Mutations in a nanobody against a bacterial A/B barrel protein

The target was a bacterial stress-response A/B barrel domain-containing protein.

Target sequence: MSHHLVQILLPLFDNQHEPLPGELHEQVKAKLTHEFGGVTAYVQAPAEGRWKDAGDETRDEMVMYEAVVDELDPAWWAQYRIVLMSHFQQKDIMVRALPILRL

Starting nanobody (both chains are numbered sequentially): QVQLVESGGGLVQAGGSLRLSCAASGSISSFADMGWYRQAPGKQRELVAAIHFAGLTYYADSVKGRFTLSRDNAKNTVYLQMNSLKPEDTAVYYCNVLGRGIYWGQGTQVTVSS

Structure prediction before any mutation:
Amino acid sequence: MSHHLVQILLPLFDNQHEPLPGELHEQVKAKLTHEFGGVTAYVQAPAEGRWKDAGDETRDEMVMYEAVVDELDPAWWAQYRIVLMSHFQQKDIMVRALPILRL
Amino acid sequence: QVQLVESGGGLVQAGGSLRLSCAASGSISSFADMGWYRQAPGKQRELVAAIHFAGLTYYADSVKGRFTLSRDNAKNTVYLQMNSLKPEDTAVYYCNVLGRGIYWGQGTQVTVSS
């Protein structure tokens, strides 16, 4: 059984700098808690992220979600990323999985 | 362990309506997201409409105001009411459930003639 730490980075504000509904973030926590038994959320201080795409940088405040996954299903996470992009109104969302040893 | 059965596709003239159904059998988590995707020939599958387990709905911009997603929890069924259909709506429509696993229906063809 291989374990992974899955990380998701989601904004607190939309692309017009208006606050996204807090319900969106509560629903992410509820989904991940239900599906994987728990989720850790870190509110990230504004970090300057630069993505090669436009003249503008994206500096929205972000929340990092972490879930420990016993059996990684990449198709499931790819599908969930599409849902998250739609709900959070983003063209791209960081989702990554890091192999881990669970002690 | 979840099987999805789509129905309601077919051939319809532009401006017409169709109602797609997706009945889910088996055990569906109360935290499952359900929705519809479509794929036209030579194009990538795209999200059309989805309903979050907590009730939040999403519609692609190209279908807003014309398509309505609804869910019958008692029957584990989602419906996509498609009104004012256009030729560009022609595609295979797939039901999707995202619960503990990811599940897809077999697809139902929708063809809109001009």

Nothing here was measured: every structure and every effect on binding is a prediction.

1. Annotation for D33H with G101N: predicted to be affinity-neutral. In the nanobody's CDR1, D33 had formed a salt bridge with target K31. Histidine gave this up and packed against target K31, Y80 and V83, so the new packing may have offset the lost charge pair. Position 101 in CDR3 only grazed target W76 with either residue. The starting sequence remained the working design.

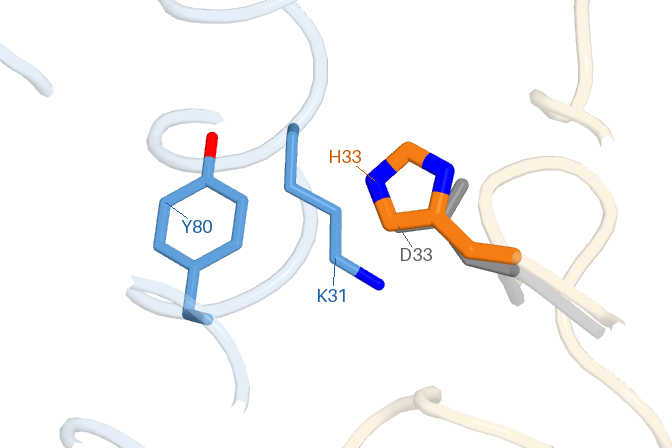
D33H beside target K31 and Y80, with the old side chain in gray, the new one in orange and target residues in blue. In every panel, a dashed line is a polar contact in that particular model; some don't hold up in repeat predictions, and the text doesn't count them.

2. Note on S29T: predicted binding stayed about level. This CDR1 serine had brushed target H34 and E35, and threonine brushed only H34. An extra methyl group so near the edge of the interface probably had little to act on. The mutation was not kept.

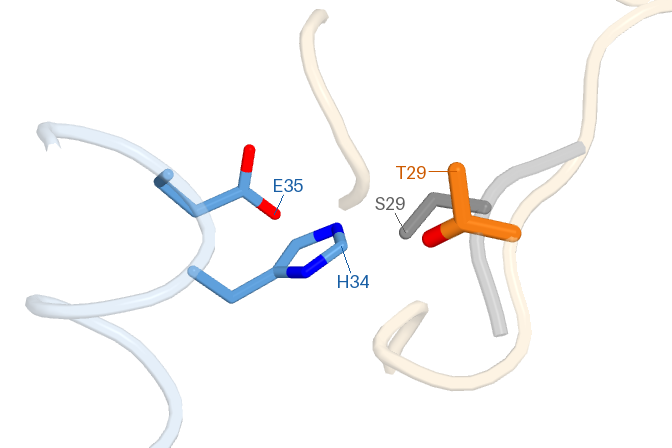
S29T with target H34 and E35.

3. G99S left the nanobody's modelled hold on the target much tighter. This CDR3 residue made a backbone hydrogen bond to target W76 both before and after. Elsewhere, nanobody D33 gained packing against target V83, while nanobody Y37 lost its packing against target Q79. These shifts hardly explain so large an effect. Serine is less flexible than glycine and may have steadied the loop in its bound shape. G99S entered the working design.

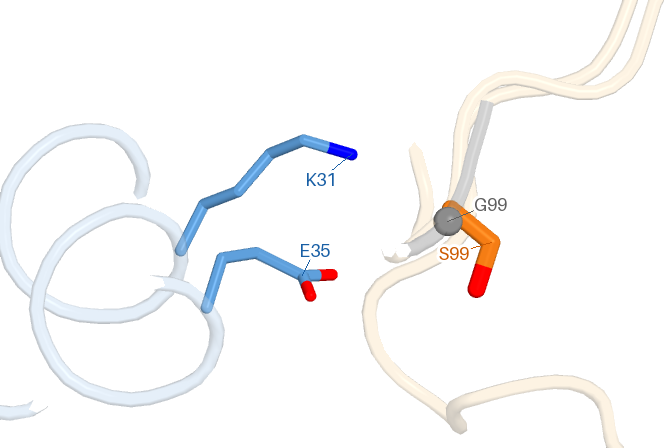
G99S with target K31 and E35.

4. Annotation for Y58E, S99D and R100W: strongly affinity-reducing in the prediction. No reliable bound arrangement emerged, so the new contacts could not be read. In the working design, Y58 of CDR2 lay against target S86, S99 bonded through its backbone to target W76, and R100 made hydrogen bonds around target H34, E35 and W76, plus a salt bridge to E35. Removing a positive charge and adding a negative one near that glutamate may have been unfavorable, but no single mutation could be blamed. All three were discarded.

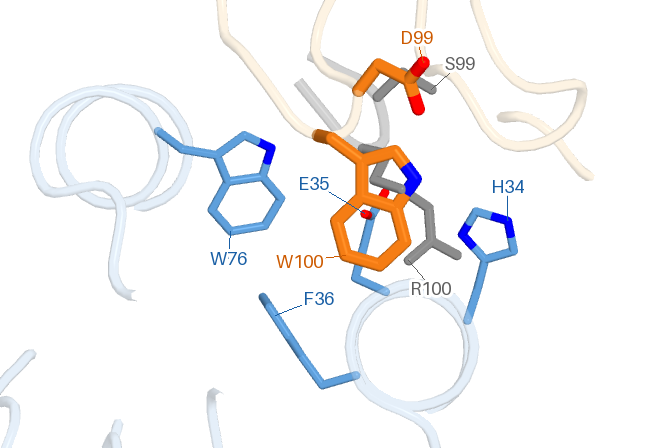
R100W and S99D with target H34, E35, F36 and W76.

5. Note on D33I, R100K and I102A: predicted binding went down. Isoleucine at 33 packed against target K31 and Y80 but could not form a salt bridge. Lysine at 100 kept arginine's charge, yet made only glancing contact where there had been a network of hydrogen bonds. In CDR3, I102 had rested on target W76 and Q79, whereas the shorter alanine reached only W76. The combined losses plausibly explained the decline, and the candidate was dropped.

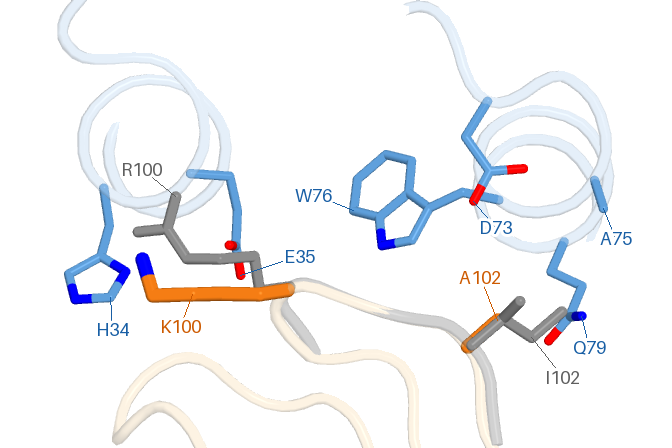
R100K and I102A with target H34, E35, D73, A75, W76 and Q79.

6. N96L, L98M and G101Y, all in CDR3, left the predicted hold looser than that of the working design. Leucine at 96 could not replace asparagine's hydrogen bond to target Q79. Methionine at 98 preserved leucine's backbone bond to target K31 and its packing on W76, Q79 and Y80, while tyrosine at 101 added a hydrogen bond to target E71. Nanobody H52 also lost its bond to target Q27. The losses apparently outweighed the gains, and none of the mutations was retained.

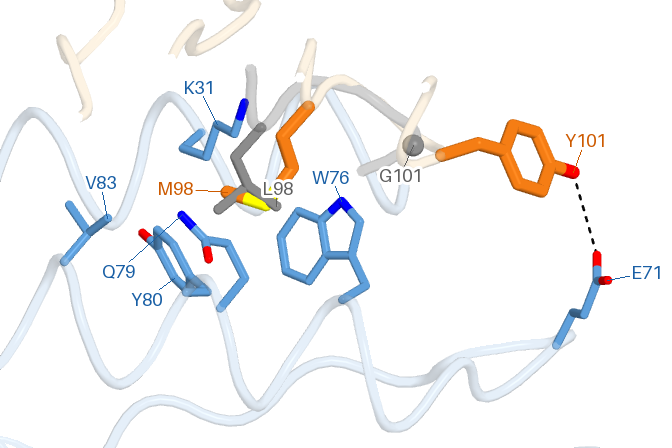
L98M and G101Y with target K31, E71, W76, Q79, Y80 and V83.

7. Annotation for S99I: predicted to be strongly affinity-reducing. The backbone bond to target W76 survived, but contacts shifted across the interface. Nanobody D33, H52 and R100 lost interactions with target V83, Q27 and E35, respectively, while framework residues Y37 and L47 gained packing on target Q79. A bulky, branched side chain probably fitted poorly here and altered how the nanobody sat. Serine stayed.

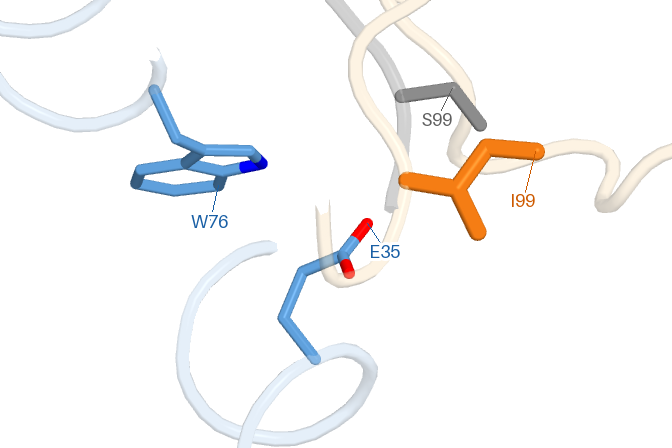
S99I with target E35 and W76.

8. Note on H52N with T57K: predicted binding rose sharply. In CDR2, H52 had hydrogen-bonded to target Q27 and packed against Q27 and H87. The smaller asparagine kept the bond without the packing. Threonine at 57 had made no consistent contact, and lysine only just reached target H87. A few contacts elsewhere disappeared, so the contacts did not account for the gain, nor could it be assigned to either mutation. Both joined the working design.

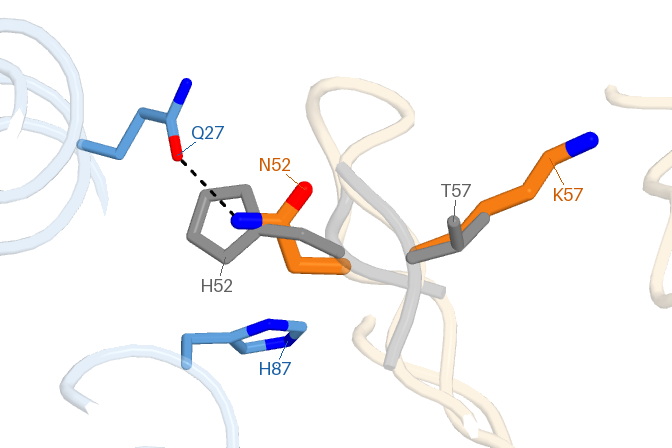
H52N and T57K with target Q27 and H87.

9. F53Y with S99A left the modelled hold much as it was. F53 in CDR2 had packed against target Q27, A30 and K31. Tyrosine lost the A30 contact but added a hydrogen bond to the backbone of Q27. Alanine at 99 retained the backbone bond to target W76, suggesting that small size mattered more there than serine's hydroxyl. The working design was unchanged.

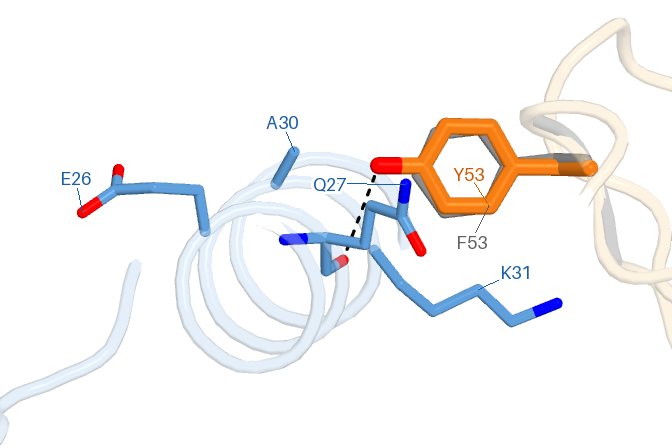
F53Y with target E26, Q27, A30 and K31.

10. Annotation for S29Y with R100T: affinity-neutral in the prediction. Tyrosine at 29 lost serine's faint contact with target H34. In this working design, R100 only skimmed target H34, E35 and W76, while threonine made a hydrogen bond to E35 and a backbone bond to W76. A short polar residue thus seemed an adequate substitute for arginine. Neither mutation was carried forward.

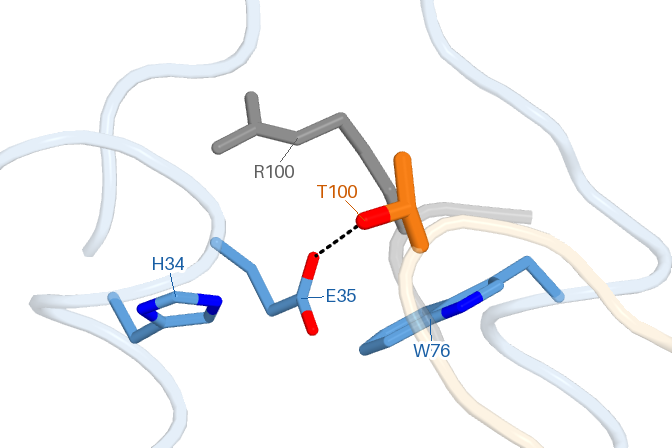
R100T with target H34, E35 and W76.

11. Note on A54P with L98P: predicted binding fell steeply. The candidate could not be placed on the target with confidence. A54 in CDR2 had packed against target Q27, and L98 had joined a backbone bond to target K31 with packing on W76, Q79 and Y80. Proline restricts the backbone and lacks an amide hydrogen, so it could have distorted either loop. The loss of leucine's extensive packing was another plausible cause. The pair was rejected.

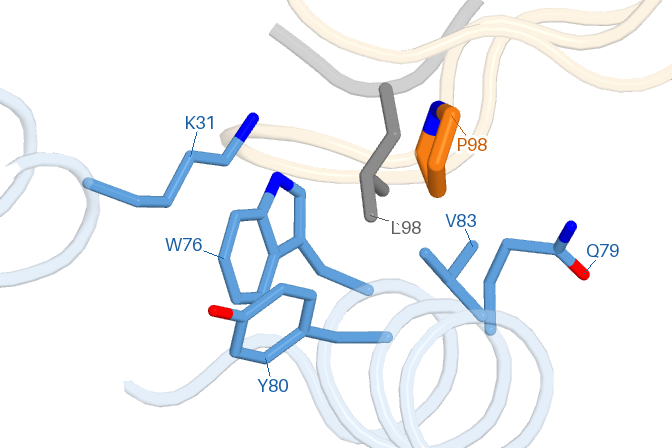
L98P, with the variant laid onto the earlier design's pose, beside target K31, W76, Q79, Y80 and V83.

12. L56A, N96F and G101D left the expected hold about the same. Shortening L56 in CDR2 reduced its packing on target L24 and H87 to light contact. Phenylalanine at 96 exchanged the hydrogen bond to target Q79 for packing on V83, and aspartate at 101 sat near the like charge of target D73. The new aromatic contact may have balanced these costs, and the bond from position 96 appeared dispensable. The candidate was not adopted.

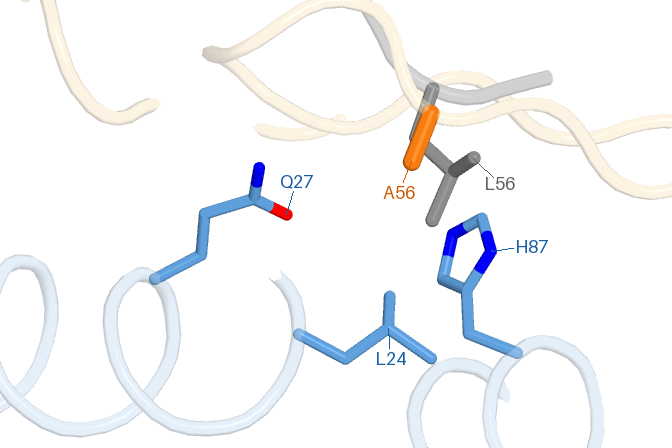
L56A with target L24, Q27 and H87.

13. Annotation for S29T, A54R and G101R: predicted to be affinity-enhancing. Arginine at 54 kept alanine's packing on target Q27 and added a salt bridge to target E23. Arginine at 101 formed another with target E71, where glycine had merely grazed W76. Threonine at 29 remained peripheral and had been neutral when tried alone. The long, positive side chains reaching acidic partners were therefore the likely source of the gain, although their shares were unknown. All three mutations entered the working design.

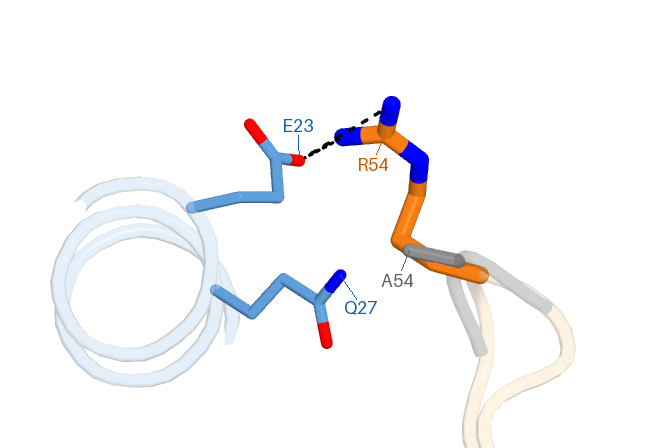
A54R with target E23 and Q27.

14. Note on R100H: predicted binding was essentially unchanged. Arginine now had a backbone hydrogen bond to target E35 and a salt bridge to target D70. Histidine kept only the backbone bond, which suggested that this salt bridge contributed little. R100 was retained.

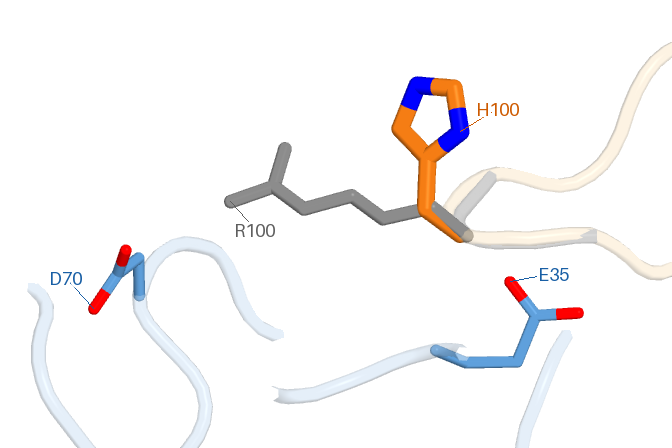
R100H with target E35 and D70.

15. I102P left the predicted hold far looser. Isoleucine had packed against target W76, whereas proline lost that contact and only brushed target D73. Nanobody D33 also lost packing on target K31, as did nanobody L47 on target Q79 and I82. Proline probably both removed a useful hydrophobic contact and bent CDR3 unfavorably. Isoleucine stayed.

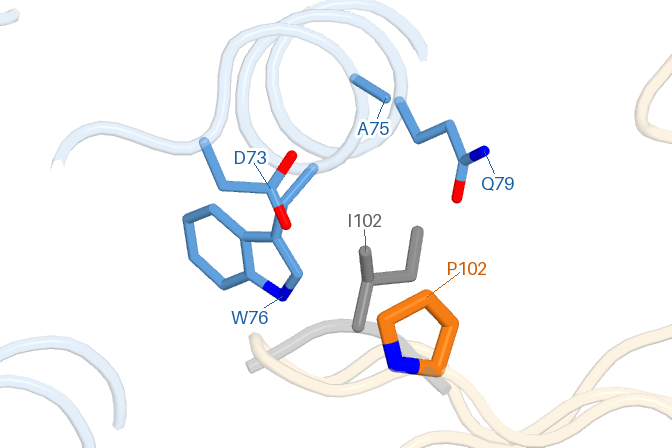
I102P with target D73, A75, W76 and Q79.

16. Annotation for R54A, L56K and R101K: affinity-reducing in the prediction. Alanine at 54 still packed on target Q27 but lost the salt bridge to E23. Lysine at 101, despite its charge, did not maintain the bridge to target E71. Lysine at 56 kept leucine's contact with target H87 and added one with L24. The decline was consistent with the two arginine bridges being useful, though neither was tested alone. The candidate was set aside.

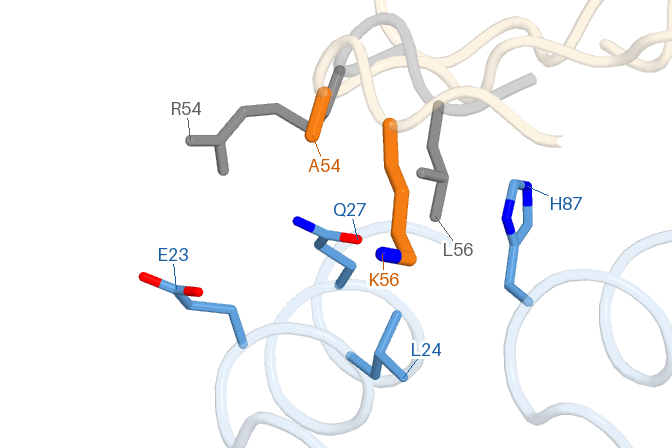
L56K and R54A with target E23, L24, Q27 and H87.

The best design overall was candidate 13, which carried S29T, H52N, A54R, T57K, G99S and G101R. It was predicted to bind far better than the starting nanobody, with a confidently modelled interface.

Final sequence: QVQLVESGGGLVQAGGSLRLSCAASGSITSFADMGWYRQAPGKQRELVAAINFRGLKYYADSVKGRFTLSRDNAKNTVYLQMNSLKPEDTAVYYCNVLSRRIYWGQGTQVTVSS

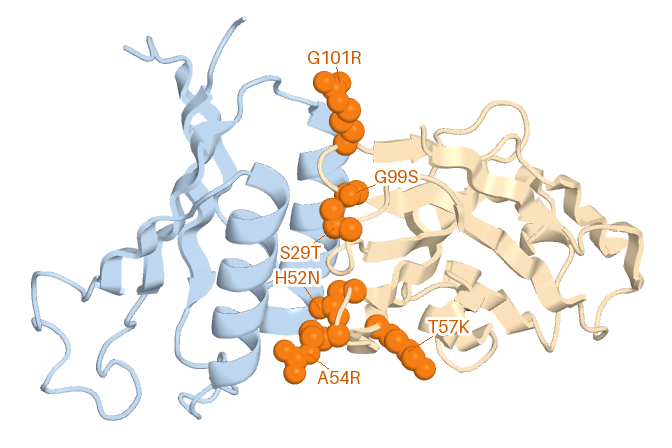
The final complex, with the target in pale blue, the nanobody in pale orange and the side chains that differ from the start as orange spheres.

The predictions favored a binder that covered the target's helical face with hydrophobic and aromatic side chains. Nanobody L98 lay on target W76 and Y80, I102 on W76, F31 and F53 around A30, and Y58 on I82, V83 and S86. Polar partners accompanied this packing: nanobody D33 paired with target K31, N52 with Q27, and Y37 and N96 with Q79. Backbone hydrogen bonds tied CDR3 to target K31, E35 and W76.

The clearest preference was for a small side chain at nanobody position 99, with serine far ahead of glycine and isoleucine, and alanine apparently tolerated. The predictions also favored N52 and K57 as a pair, and arginines at 54 and 101 facing target E23 and E71. Position 29 was permissive, and position 100 accepted histidine or threonine. They disfavored branched bulk at 99, proline at 102 and the proline pair at 54 and 98, as well as combinations that removed several polar contacts at once.